The target is an outer membrane protein beta-barrel domain-containing protein from Bacteroidaceae.

Target sequence: MKRMFFMLLLILETMTSVFAQENARQWNAGVTLGYGTDVSKGFVGVRAMYHIKPAFSLAAGFNYYFKRTLDTKPFEVEGKYWDINLDFHWNAFRGNAYKLYPLIGLTYLHTKASVAGFSISDGEAGLNLGLGGQWDFAERWGAAAEAKYQAYTGGGQFVPSVSLMYRF

Starting minibinder sequence: DKEFEFDVELPEEQYIPAQVAINAYKSGGRETQEKLAEMLEKGLDYYESQDTDDESYIQMRDFFEYYLKKVKKKLQ

Every structure and binding effect here is computed, and none has been measured.

## Mutant 1

True or false: changing the binder's Ile16 to Met, Gln19 to His and Ala24 to Asn would improve binding? False; predicted binding is far weaker. Originally, Ile16 rests on target Val77 and Ala24 on target Phe118. The mutant cannot be placed reliably, so its contacts offer no explanation. The starting design remains the parent sequence.

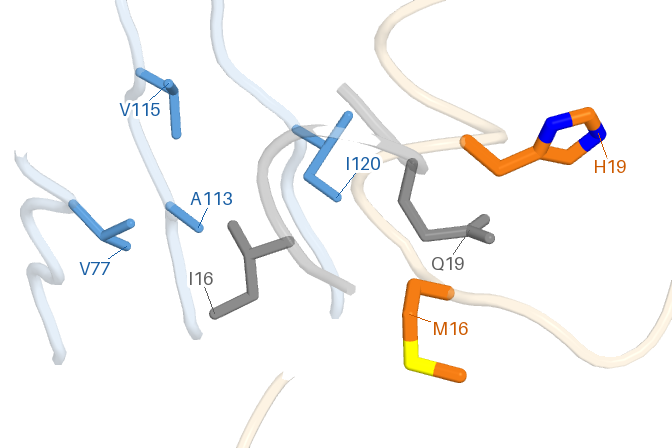
Ile16 to Met and Gln19 to His, overlaid on the parent's pose, with old side chains gray, new ones orange, and target Val77, Ala113, Val115 and Ile120 blue. These views use one predicted model apiece and draw its polar contacts as dashes; only those that persist from model to model count as bonds in the text.

## Mutant 2

Would one anticipate weaker binding from Glu12 to Leu, Ile16 to Trp and Lys35 to Glu? No; better binding is predicted, and this becomes the parent sequence. On the binder's first helix, Ile16 reaches only target Val77, whereas Trp16 also covers Thr111, Ala113 and Ile120. Its broad ring plausibly suits this mostly nonpolar strand surface. Leu12 gives up a salt bridge to target Arg68, and Glu35 largely withdraws from target Phe118, so tryptophan is the likeliest contributor, though it is not tested alone.

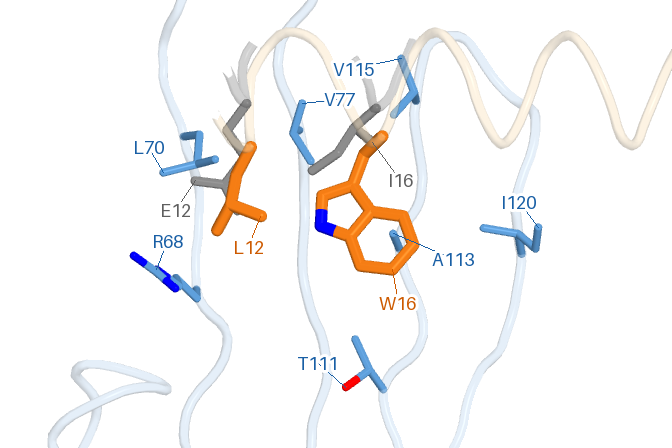
Ile16 to Trp and Glu12 to Leu, beside target Arg68, Leu70, Val77, Thr111, Ala113 and Ile120.

## Mutant 3

What happens with Gln19 to Leu, Glu35 to Val and Tyr47 to Val? Predicted binding gets much weaker, so the parent sequence stays. Leu19 and Val35 settle against target Ile120 and Phe118 respectively, but Val47 loses the tyrosine's contact with target Pro74. Aromatic rings stack well on proline, and that loss may outweigh the gains.

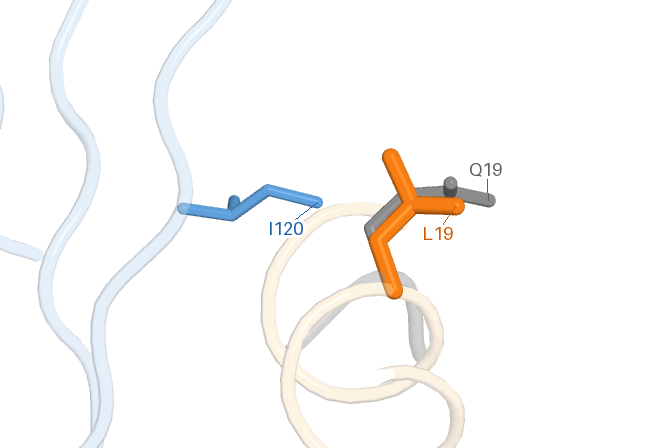
Gln19 to Leu, beside target Ile120.

## Mutant 4

True or false: Pro17 to Tyr, Met39 to Phe and Lys42 to Glu would outperform the parent sequence? True; the mutant is predicted to bind better and becomes the new parent. Tyr17 keeps proline's contacts with target Phe75, Val77 and Val115, adds Pro74, and hydrogen bonds to Thr72 and the backbone of Lys73 and Phe75. On the second helix, Phe39 adds target Val115 to methionine's contacts with Phe75, Ala116 and Phe118, while Glu42 still touches Phe75. Tyrosine seems suited to a loop offering both nonpolar faces and free backbone groups, but the changes share the credit.

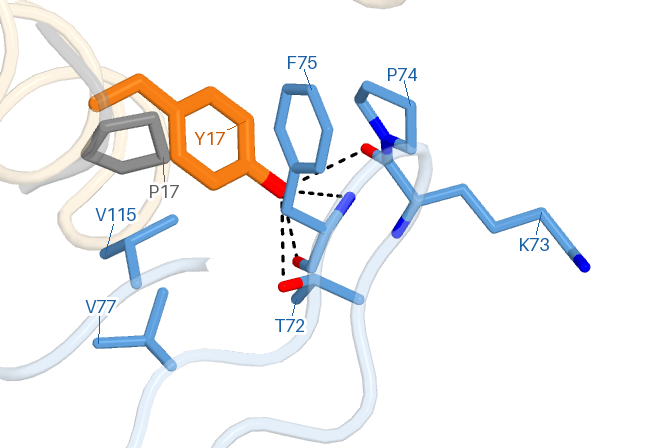
Pro17 to Tyr, among target Thr72, Lys73, Pro74, Phe75, Val77 and Val115.

## Mutant 5

Would one expect Glu13 to Asp, Glu42 to Phe and Tyr46 to Asn to weaken binding? Yes, much weaker binding is expected, and the changes are dropped. Asp13 still meets target Thr72 and Phe42 gains target Pro74, but Asn46 loses the tyrosine's contact with target Lys73. A small amide may cover this loop less well than a ring.

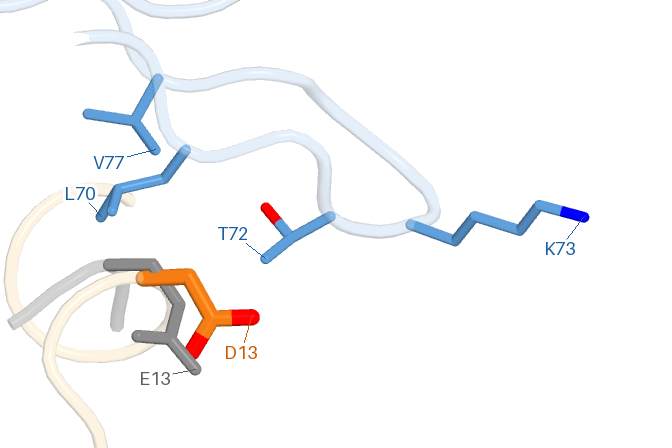
Glu13 to Asp, near target Leu70, Thr72, Lys73 and Val77.

## Mutant 6

What happens if we go with Leu12 to Tyr, Trp16 to Ile and Tyr17 to Ile? Modelled binding falls sharply, and the parent sequence stands. Tyr12 still touches target Leu70, but Ile16 no longer reaches target Thr111 or Ile120, and Ile17 loses the hydrogen bonds to the loop. Being hydrophobic is apparently not enough to match the parent's two rings.

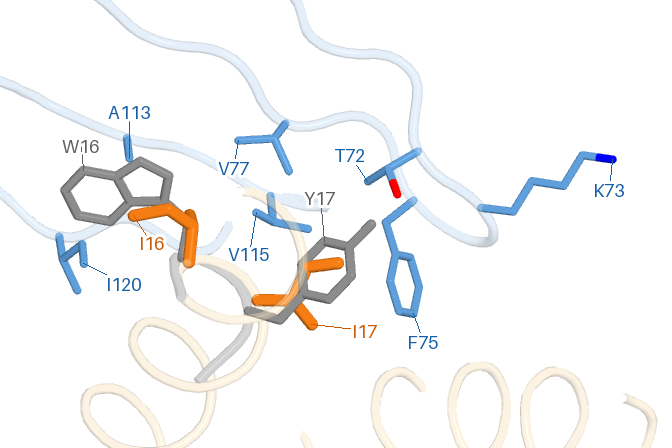
Tyr17 to Ile and Trp16 to Ile, facing target Thr72, Phe75, Val77, Ala113 and Ile120.

## Mutant 7

True or false: Leu12 to His, Tyr17 to Ile and Glu42 to Lys would beat the parent sequence? False; predicted binding is far worse, and the parent is kept. His12 only grazes target Leu70, while Lys42 stays on target Phe75. Ile17 again forfeits the loop hydrogen bonds, now with Trp16 intact, which strengthens the case for tyrosine.

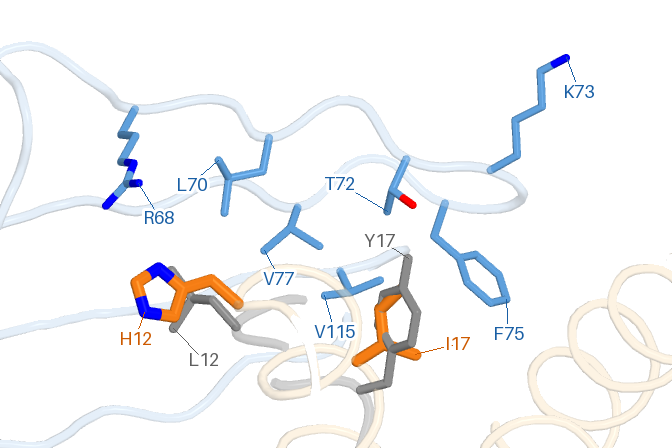
Tyr17 to Ile and Leu12 to His, near target Arg68, Leu70, Thr72, Lys73 and Phe75.

## Mutant 8

Would one anticipate poorer binding from Glu13 to Lys, Thr32 to Ser and Glu42 to Arg? Yes, weaker binding is predicted, so none is retained. Ser32 and Arg42 keep their predecessors' contacts. Lys13 gains a hydrogen bond to the backbone of target Lys73, but binder Tyr17 loses its bond to target Thr72. Added positive charge near the target's Lys73 may be unfavorable.

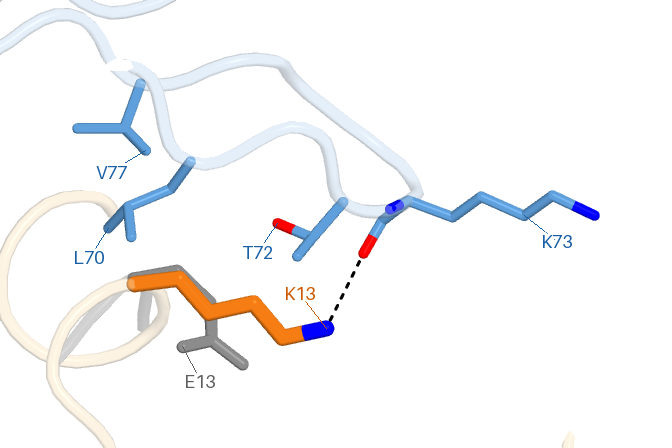
Glu13 to Lys, near target Leu70, Thr72, Lys73 and Val77.

## Mutant 9

What follows from Trp16 to Val, Val20 to Arg and Phe64 to Tyr? Predicted binding drops steeply, leaving the parent sequence in place. No dependable bound structure emerges. In the parent, Val20 nestles among target Val115, Phe118, Ser119 and Ile120, a largely greasy patch that probably accommodates a long, charged arginine poorly. Shrinking Trp16 may add to the cost.

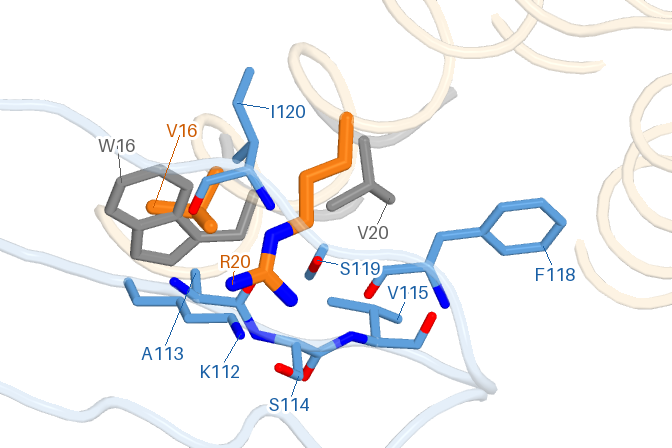
Val20 to Arg and Trp16 to Val, overlaid on the parent's pose by target Ala113, Val115, Phe118 and Ile120.

## Mutant 10

True or false: Trp16 to Leu, Gln19 to Trp and Phe39 to Leu would bind better than the parent sequence? False; the mutant is predicted to do far worse and is set aside. Its placement is uncertain, but both leucines replace rings with broad target contacts, and a tryptophan at binder position 19 apparently cannot compensate.

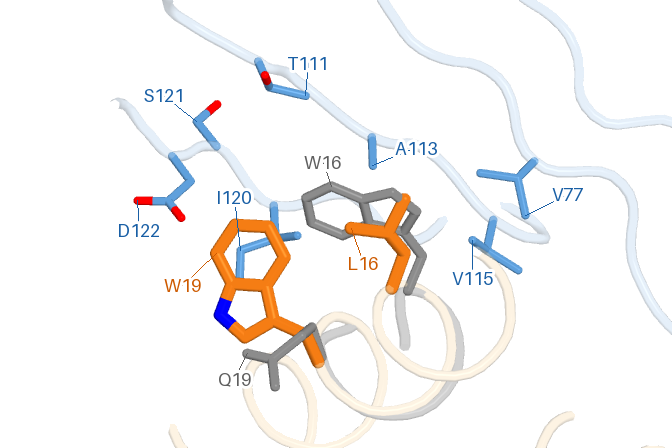
Trp16 to Leu and Gln19 to Trp, overlaid on the parent's pose by target Val77, Thr111, Ala113 and Ile120.

## Mutant 11

Would one expect Leu12 to Met, Tyr17 to Phe and Ala24 to Lys to bind less well? Yes, far less well in the prediction, so the parent sequence holds. The model finds no convincing way to seat this mutant. Phe17 lacks tyrosine's hydrogen-bonding hydroxyl, and Lys24 brings bulk and charge where alanine meets target Phe118; either could be responsible.

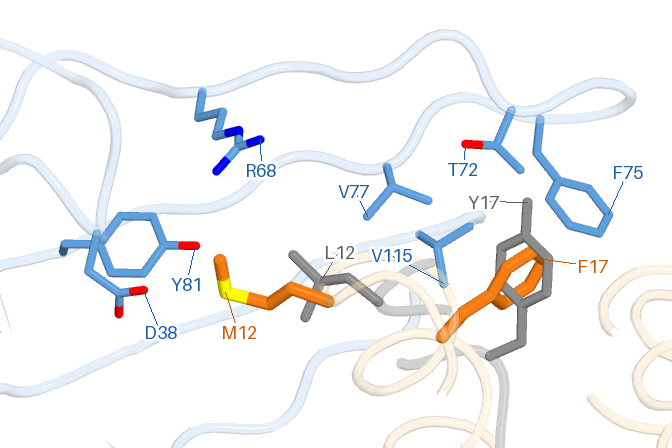
Tyr17 to Phe and Leu12 to Met, with target Arg68, Thr72, Phe75, Val77 and Val115.

## Mutant 12

What happens with Leu12 to Met, Glu13 to Lys and Glu42 to Arg? Computed binding gets much weaker, and the changes are discarded. The three positions still touch target Leu70, Thr72 and Phe75 respectively, so contacts do not explain the loss. Mutant 8 has the same two charge reversals, which suggests an electrostatic cost.

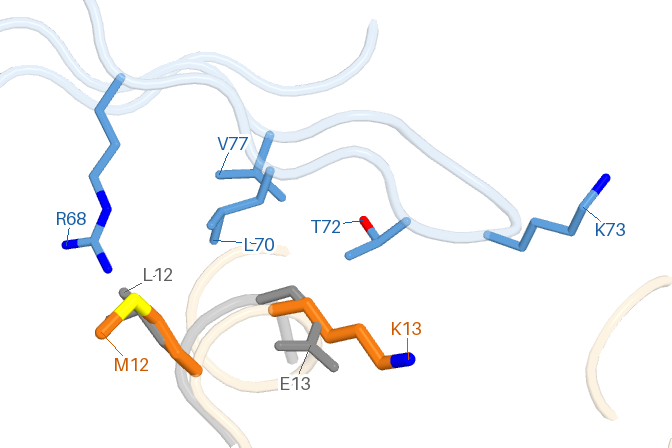
Glu13 to Lys and Leu12 to Met, near target Arg68, Leu70, Thr72 and Lys73.

## Mutant 13

True or false: Trp16 to Ile, Ala24 to Pro and Glu35 to Phe would outperform the parent sequence? False; predicted binding is far weaker, and the parent remains. Without a trustworthy complex, we can only infer that isoleucine covers less of the target's strands and that proline may distort the binder's first helix.

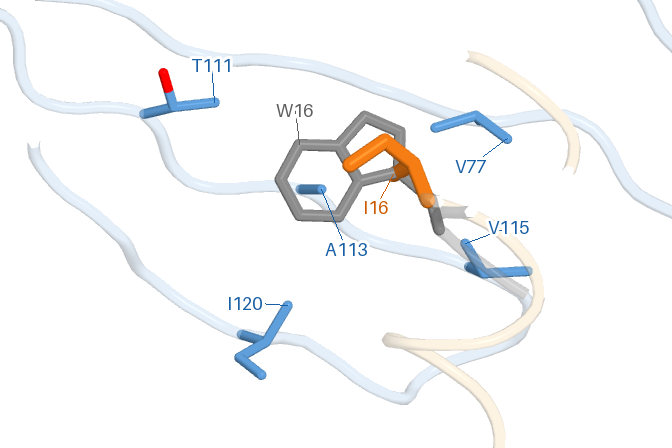
Trp16 to Ile, overlaid on the parent's pose by target Val77, Thr111, Ala113 and Ile120.

## Mutant 14

Would one anticipate weaker binding from Glu35 to Asp, Phe39 to Met and Phe64 to His? Yes, a large loss is predicted, so the parent sequence continues. Asp35 leans on target Phe118, but Met39 loses target Val115, and His64 on the third helix makes no lasting target contact. Binder Tyr17, though unchanged, loses its hydrogen bonds to target Thr72 and Lys73, suggesting that surrounding residues help position it.

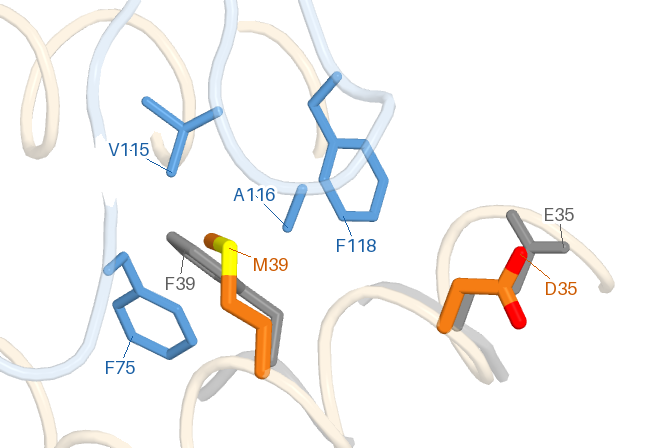
Phe39 to Met and Glu35 to Asp, beside target Phe75, Val115, Ala116 and Phe118.

## Mutant 15

What happens if we go with Glu13 to Lys, Val20 to Ala and Glu35 to Arg? Predicted binding weakens greatly, and the parent sequence is retained. Lys13 and Arg35 gain hydrogen bonds to the target backbone at Lys73 and Gly117, but Ala20 keeps only target Val115, losing Phe118, Ser119 and Ile120. The new bonds seemingly cannot offset the lost packing, the added positive charge, or both.

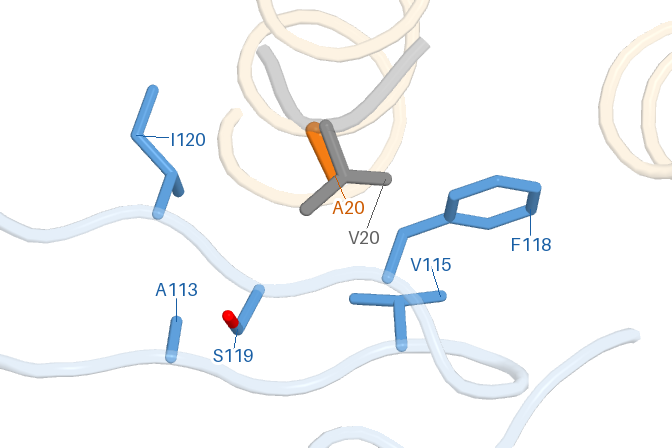
Val20 to Ala, among target Ala113, Val115, Phe118, Ser119 and Ile120.

## What the predictions favor

The best design is mutant 4, which carries Glu12 to Leu, Ile16 to Trp, Pro17 to Tyr, Lys35 to Glu, Met39 to Phe and Lys42 to Glu. It is predicted to bind better than the starting design, with a confidently modelled interface.

Final sequence: DKEFEFDVELPLEQYWYAQVAINAYKSGGRETQEELAEFLEEGLDYYESQDTDDESYIQMRDFFEYYLKKVKKKLQ

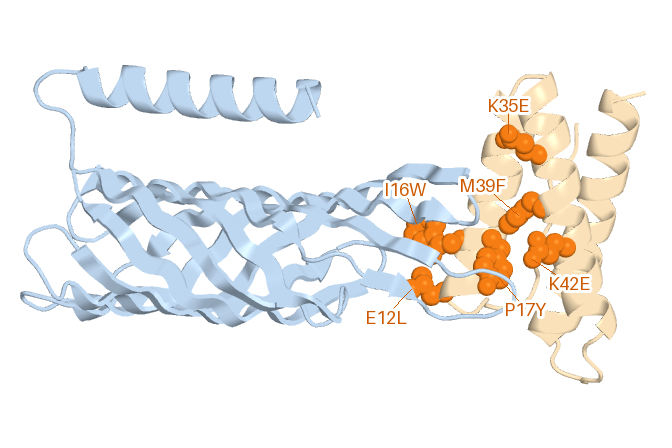
The final complex, with the target pale blue, the binder pale orange, and side chains that differ from the start as orange spheres.

Because the changes come in groups, the preference at each position is an inference. The predictions favor three aromatic anchors on the binder: Trp16 across the target's strands, Tyr17 hydrogen bonding to the target loop from Thr72 to Phe75, and Phe39 against target Phe75, Val115 and Phe118. Around them, they favor a compact hydrophobic Val20, a small Ala24, Tyr46 and Tyr47 against target Pro74, and glutamates at binder positions 13 and 42. They disfavor shrinking those rings, shrinking or charging Val20, putting proline or larger polar residues at position 24, and making positions 13 and 42 positive.